Edits to a minibinder against a dinitrogenase cofactor biosynthesis domain

The target was the dinitrogenase iron-molybdenum cofactor biosynthesis domain-containing protein from Pseudomonadota.

Target sequence: MQIAITSQNRKTITEHAGKCRKFWLYDIDADRIAGKRLVELPIEQSFHASHAGLPDALAGINVLITGGMGSNLFRRLIDLGVQLLLACEEDPDRAIADFLAGCLLTRSLVFACDDEHHSH

Starting binder sequence: MSPLERELRDFLSRLIAEGLSKRLVRFMLERQVEQLFVYRTFELKDEGRGSRRGVRRQRRIHRRVGAKVLREMDRRMA

Computed backbone of the complex, before any changes:
Amino acid sequence: MQIAITSQNRKTITEHAGKCRKFWLYDIDADRIAGKRLVELPIEQSFHASHAGLPDALAGINVLITGGMGSNLFRRLIDLGVQLLLACEEDPDRAIADFLAGCLLTRSLVFACDDEHHSH
Amino acid sequence: MSPLERELRDFLSRLIAEGLSKRLVRFMLERQVEQLFVYRTFELKDEGRGSRRGVRRQRRIHRRVGAKVLREMDRRMA
Repeated sequence: MQIAITSQNRKTITEHAGKCRKFWLYDIDADRIAGKRLVELPIEQSFHASHAGLPDALAGINVLITGGMGSNLFRRLIDLGVQLLLACEEDPDRAIADFLAGCLLTRSLVFACDDEHHSH
Repeated sequence: MSPLERELRDFLSRLIAEGLSKRLVRFMLERQVEQLFVYRTFELKDEGRGSRRGVRRQRRIHRRVGAKVLREMDRRMA
């Protein structure tokens, strides 16, 4: 199982997944972390810039953990079969540990809006 | 046992055999259920023709709940 976490600053979980280009990618083997690496999306493959499939660096993910996302990105990722978790935790390693323990605290999605919905 | 109940049982048995903990399996299932009900709001917006009466009523309920979640997501974008 592969889990991506949005982390634009490489230290904390990003609260706006749509513009994020840097992710911690965790490989999970049953209940253990088998690997962790930083991946960076090309600018043209960020979720904001491209609306086609998953970016190449994320093509194998099963789960995306982020602090927030807009409703359009939410729909897109579910269409692609990705499980989405809106974590209250700010630390990527702790979020993975809490996920594996089955106790990751999650919340409703919150995003800054710049989509076609003509928000205020 | 219905065919759907057998499929669910077999899937859960595979997850257990892979060594996933009870707590993790329950957590993942709960999040998937919630996520899929919100996602159903988009499907019901895209579907309109040929719906049966009972399906239309069920779709209306799912749309209202999902729309609430989506509005909350977008409300916090300011």

All structures described here, and all gains, losses and ties in binding, were computed rather than measured.

Variant 1. The edits L20H, R23A, Q35N and Y39K were made together. The binder's Leu20, in a loop, had touched target Ala30. On binder helix 2, Arg23 had hydrogen-bonded to the target backbone at Ala101, and Gln35 to the backbone at Val82 and Leu84. Binder Tyr39 had lain against target Arg75, Ile78 and Asp79, hydrogen-bonding to the last. The variant was predicted to bind worse than the starting design, which remained the baseline, meaning the best design so far. It could not be placed reliably on the target, and no single edit could be blamed.

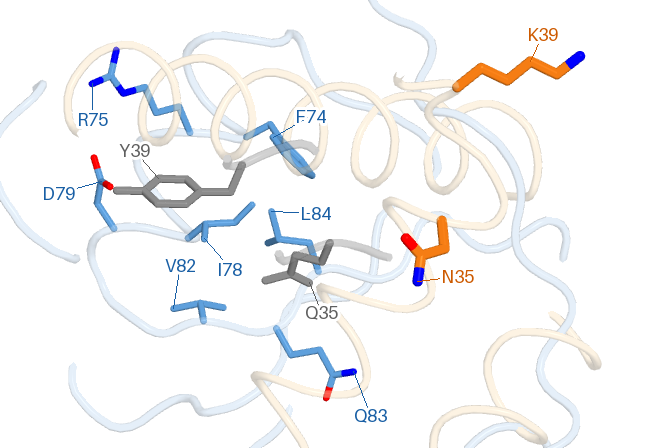
Q35N and Y39K overlaid on the baseline pose near target Phe74, Arg75, Ile78, Asp79 and Leu84, with old side chains in gray, new ones in orange and target residues in blue. Throughout, dashed lines are the polar contacts of just the one model drawn; only those that persist from model to model count as bonds in the text.

Variant 2. F27V changed a helix 2 residue whose ring had rested among target Leu85, Phe99, Gly102 and Leu104. Set against the baseline, the variant was inferior in predicted binding. Its contacts were uncertain, but valine, though also hydrophobic, was probably too short to cover this largely nonpolar patch.

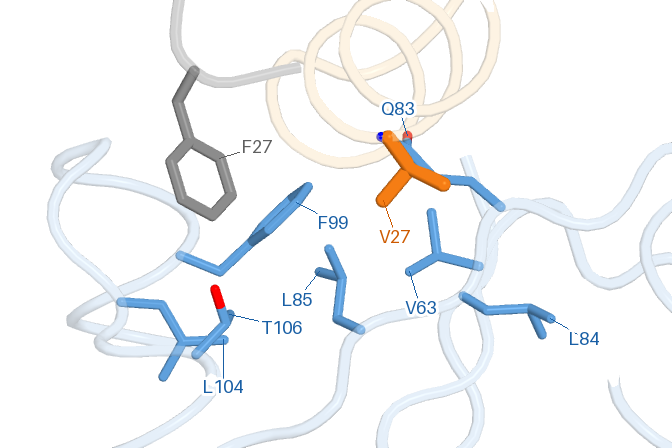
F27V overlaid on the baseline pose, with target Leu85, Phe99 and Leu104.

Variant 3. Q32E swapped an amide for a carboxylate on helix 2, where the binder's Gln32 had touched target Gln83. The result was a loss of predicted affinity. No dependable pose emerged. Since the two side chains are nearly the same shape, the likely cause was the added negative charge or the loss of a hydrogen-bond donor.

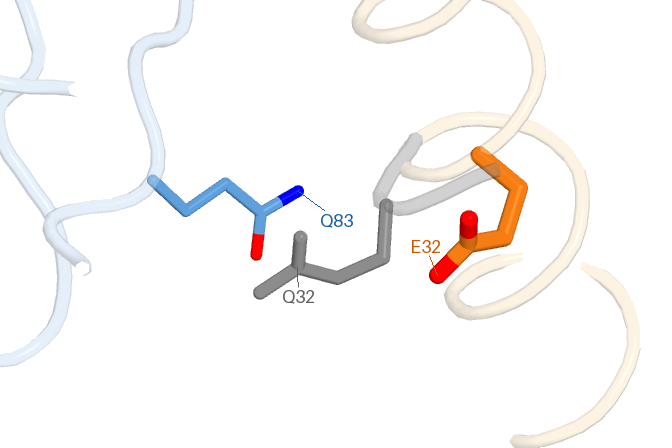
Q32E beside target Gln83.

Variant 4. L24V on helix 2 was combined with L70V, E72I and M73L on helix 3. The binder's Leu24 had contacted target Phe99 and Leu100, its Leu70 target Ser71, and its Met73 target Phe74, while its Glu72 had no consistent partner. This variant was expected to bind worse than the baseline. Its placement was unclear. Shortening residue 24 may have loosened a hydrophobic contact, and the added β-branched residues may have weakened the helices, but the effects could not be separated.

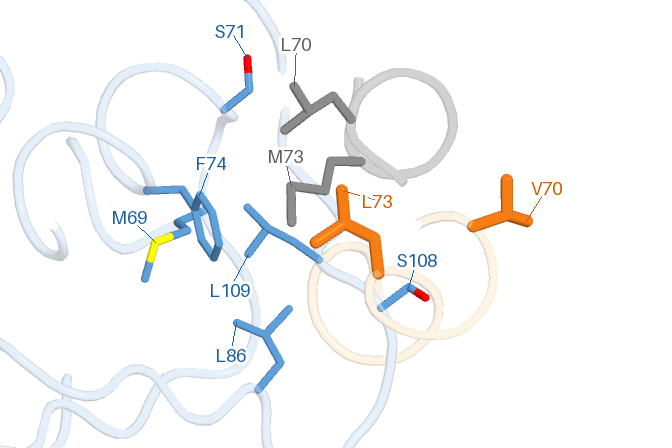
M73L and L70V overlaid on the baseline pose, with target Met69, Ser71 and Phe74.

Variant 5. Here the edits were R23E, Q35I, L70I and A78L. The binder's Arg23 and Gln35 had both hydrogen-bonded to the target backbone, and Gln35 had also touched target Phe74, Ile78 and Gln83. Binder Leu70 had met target Ser71, and the binder's terminal Ala78 had made no lasting contact. Compared with the baseline, computed binding was inferior. The new contacts could not be established. Neither a glutamate nor an isoleucine side chain can donate a hydrogen bond to a backbone carbonyl, which may have contributed.

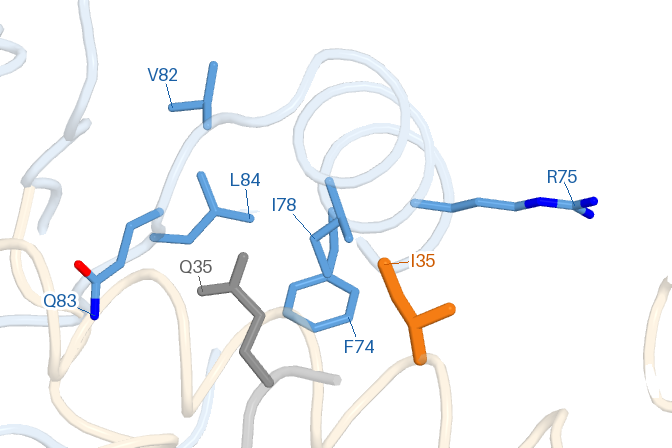
Q35I overlaid on the baseline pose, with target Phe74, Ile78, Val82, Gln83 and Leu84.

Variant 6. R23A was made alone, trimming the binder side chain that had bonded to the backbone of target Ala101 and touched target Gly102. Predicted affinity fell. There was no trustworthy pose to inspect, but alanine presumably lacked the reach and the polar groups to engage this spot, where a target helix ended.

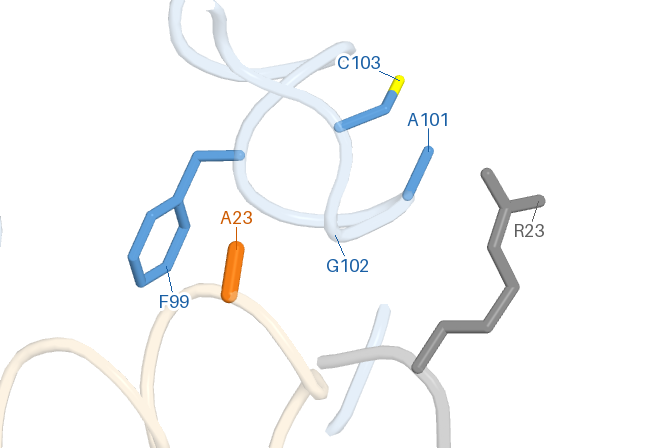
R23A overlaid on the baseline pose, with target Phe99, Ala101, Gly102 and Cys103.

Variant 7. R31F put an aromatic ring on helix 2, where the binder's Arg31 had leaned on target Leu85 and hydrogen-bonded to target Thr106. The variant was predicted to bind less well than the baseline. Its position on the target was unresolved. Phenylalanine could in principle have suited the leucine, but it offered the threonine no polar group, suggesting that hydrophobic contact alone was not enough here.

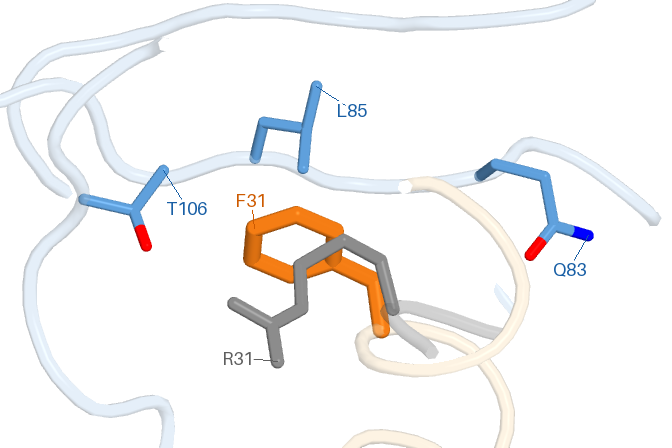
R31F with target Gln83, Leu85 and Thr106.

Variant 8. R31E reversed the charge of the same binder residue, the neighbor of target Leu85 and Thr106. Set beside the baseline, its predicted binding was about the same, and the edit was not kept. No reliable contacts were available to explain the tie. Taken with R31F, it suggested that polarity mattered more at this position than positive charge.

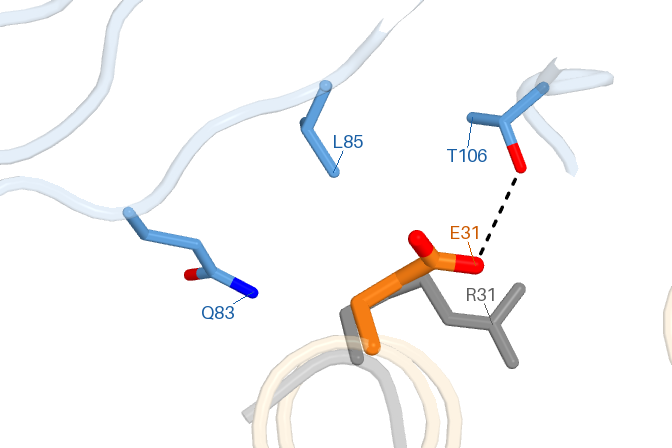
R31E with target Gln83, Leu85 and Thr106.

Variant 9. V38S, Y39L, F42Y and D74T all altered binder residues facing one target helix. Val38 had touched target Phe74, Tyr39 had spanned target Arg75, Ile78 and Asp79, and Phe42 had met target Ser71, Phe74 and Arg75. From binder helix 3, Asp74 had hydrogen-bonded to target Ser71. The combination brought a loss in predicted affinity. It yielded no clear pose. Removing the hydroxyl of Tyr39 or the nonpolar surface of Val38 was a plausible cause, though neither change was isolated.

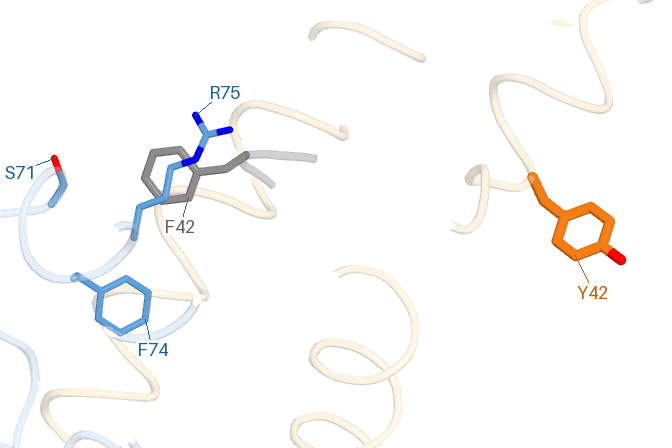
F42Y overlaid on the baseline pose, with target Ser71, Phe74 and Arg75.

Variant 10. F42L replaced the helix 2 ring that had sat against target Ser71, Phe74 and Arg75. The variant was predicted to bind better, and it became the baseline. Leu42 kept those partners and added target Phe111. The binder also shifted, bringing its Val38 to target Phe111 and its Tyr39 to target Phe74, while its helix 3 residues Leu70, Met73 and Asp74 lost their contacts with target Ser71 and Phe74. Leucine may have let helix 2 settle more favorably by being less bulky than phenylalanine yet long enough to reach the target.

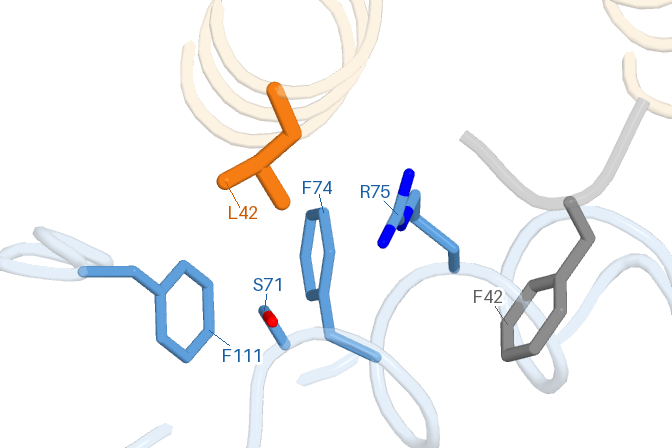
F42L with target Ser71, Phe74, Arg75 and Phe111, with the previous binder overlaid on the variant's pose.

Variant 11. L20F, R31H, Q35N and R59K were added to the baseline carrying F42L. There, binder Leu20 had touched target Ala30, and binder Arg31 target Leu85. Binder Gln35 had contacted target Phe74, Ile78 and Gln83 and bonded to the backbone of target Leu84, while Arg59 on helix 3 had no regular partner. Against the baseline, predicted binding was far superior, and all four edits were carried forward.

In the shifted pose, binder Phe20 reached target Met1 as well as Ala30, and binder His31 lay against target Leu85 and Thr106. Binder Asn35 kept the backbone bond and nestled among target Phe74, Ile78 and Leu84, while Lys59 still made no stable contact. Elsewhere, the binder's Ser21 gained a hydrogen bond to target Asp31, and its Val38 traded target Phe111 for Val110. Its Phe27 lost target Leu85, and its Tyr39 lost target Phe74. A larger nonpolar group in the loop and more compact polar groups on the helix may have improved the fit, but no edit could be credited alone. Q35N had also appeared in variant 1, with different companions and the opposite result.

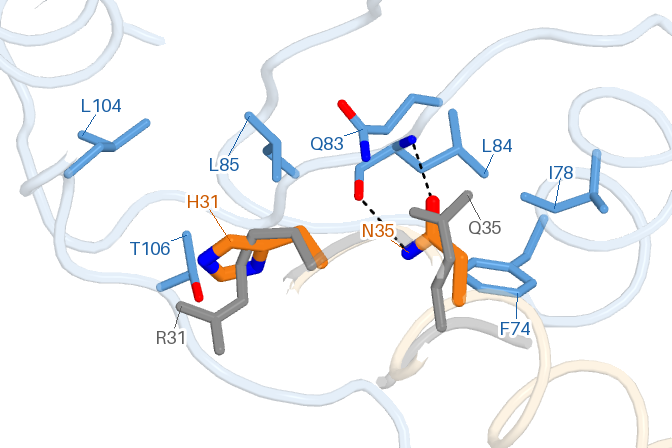
Q35N and R31H with target Phe74, Ile78, Leu84, Leu85 and Thr106.

Variant 12. E18A removed a charge from helix 1, where the binder's Glu18 had only grazed target Met1. Predicted affinity stayed roughly level, and the baseline was unchanged. Ala18 made no persistent contact, so the glutamate had probably contributed little from the rim of the interface.

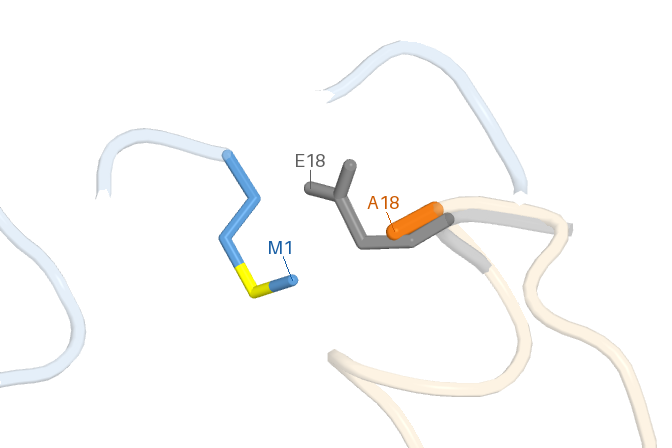
E18A near target Met1.

Variant 13. L24E, F27Y, N35Q and D46S were made along helix 2. The binder's Leu24 had touched target Phe99 and Leu100, and its Phe27 target Phe99, Gly102 and Leu104. Its Asn35 had bonded to the backbone of target Leu84, and its Asp46 had formed a salt bridge with target Arg75. The variant was predicted to bind far worse than the baseline. It could not be positioned with any certainty. Placing a charge and a hydroxyl at a hydrophobic patch while removing a salt bridge was probably costly, although each edit's share was unknown.

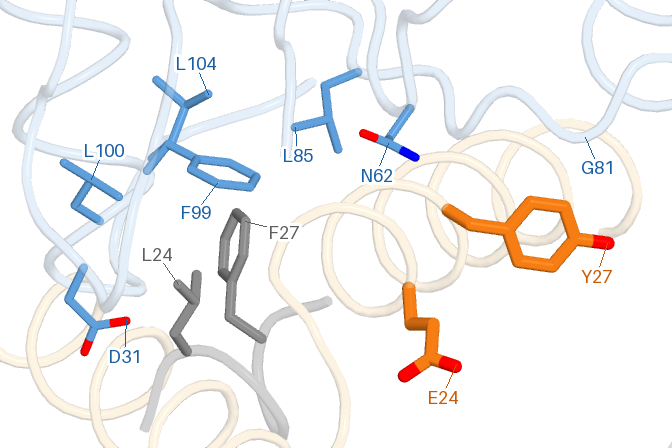
F27Y and L24E overlaid on the baseline pose, with target Leu85, Phe99, Leu100 and Leu104.

Variant 14. L42V shortened the binder's Leu42, which in this baseline had contacted target Ser71 and Arg75. In comparison, the variant's computed binding was far inferior. No settled pose was obtained. Valine branches close to the backbone and favors helices less than leucine does, so it may have fallen short of the target or unsettled helix 2. The gain predicted for F42L evidently did not mean that smaller was always better.

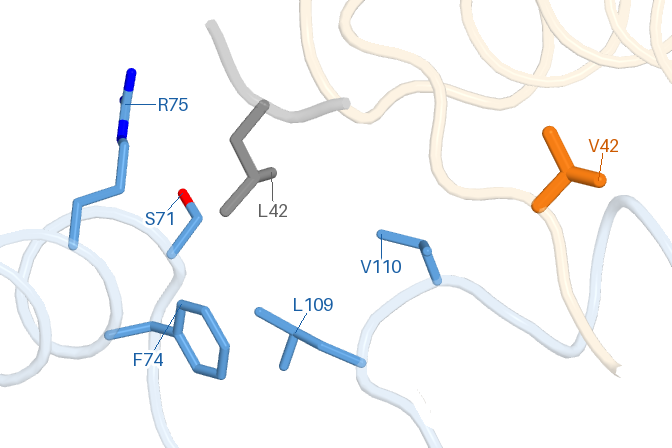
L42V overlaid on the baseline pose, with target Ser71, Phe74 and Arg75.

Variant 15. Y39Q exchanged the binder tyrosine that had lain across target Arg75, Ile78 and Asp79 and hydrogen-bonded to that aspartate. A large loss of predicted affinity followed. The glutamine's contacts remained unknown. It could still form hydrogen bonds in principle, so the likely deficit was the ring, which had supplied a broad surface and held the hydroxyl in place.

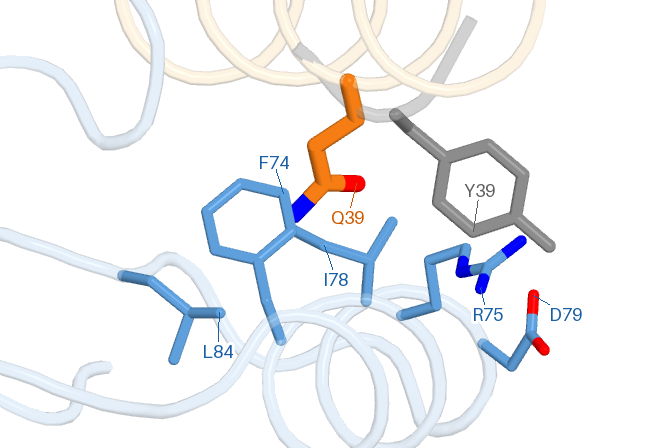
Y39Q overlaid on the baseline pose, with target Arg75, Ile78 and Asp79.

Variant 16. D46P changed the helix 2 aspartate that had paired with target Arg75. The variant was expected to bind far worse than the baseline and was not kept. Pro46 had no regular partner, and the binder shifted. Its Ser21 and Glu34 lost their hydrogen bonds to target Asp31 and Ser108, respectively, while its Phe27, Val38 and Tyr39 regained target Leu85, Phe111 and Phe74. The missing salt bridge probably mattered, and proline, which lacks a backbone NH, may also have distorted the helix.

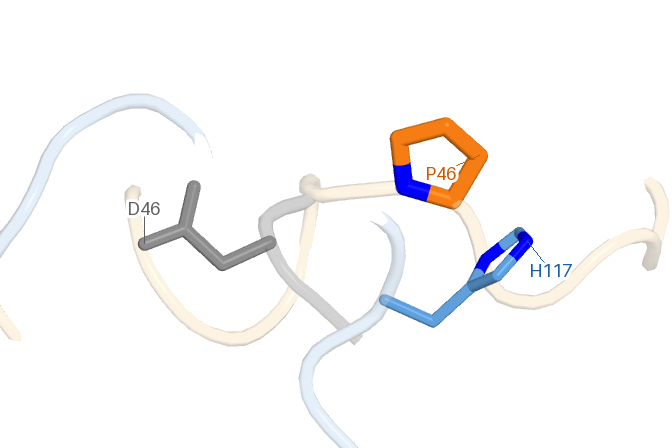
D46P with target His117, with the baseline binder overlaid on the variant's pose.

The best design overall was variant 11, which carried L20F, R31H, Q35N, F42L and R59K. It was predicted to bind far better than the starting design, and its interface was modelled with confidence.

Final binder sequence: MSPLERELRDFLSRLIAEGFSKRLVRFMLEHQVENLFVYRTLELKDEGRGSRRGVRRQKRIHRRVGAKVLREMDRRMA

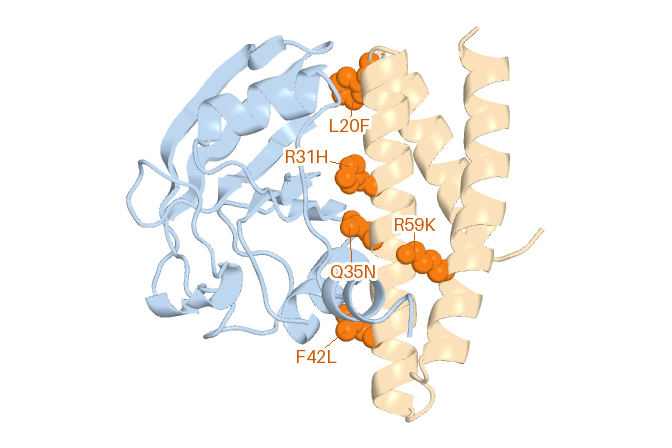
The whole final complex, with the target in pale blue, the binder in pale orange and the side chains that differ from the start as orange spheres.

The predictions favored a binder that engaged this target through helix 2 and the loop before it, without needing contacts from helix 3. They favored sizeable nonpolar residues, Leu24 and especially Phe27, on the patch around target Phe99. Against the target helix running from Ser71 to Asp79, they favored a tyrosine at binder position 39, a leucine at 42 and an aspartate at 46 to pair with target Arg75, with binder Val38 covering target Phe74. Between these regions they favored polar binder residues: a neutral Gln32 bonding to target Gln83, an amide at 35 bonding to the backbone of target Leu84, and a polar side chain at 31 that did not have to be positive. The binder's Phe20, His31 and Asn35 were supported only as a group, together with Lys59. The single edits to avoid, on these predictions, were alanine at 23, valine at 27 or 42, phenylalanine at 31, glutamate at 32, glutamine at 39 and proline at 46.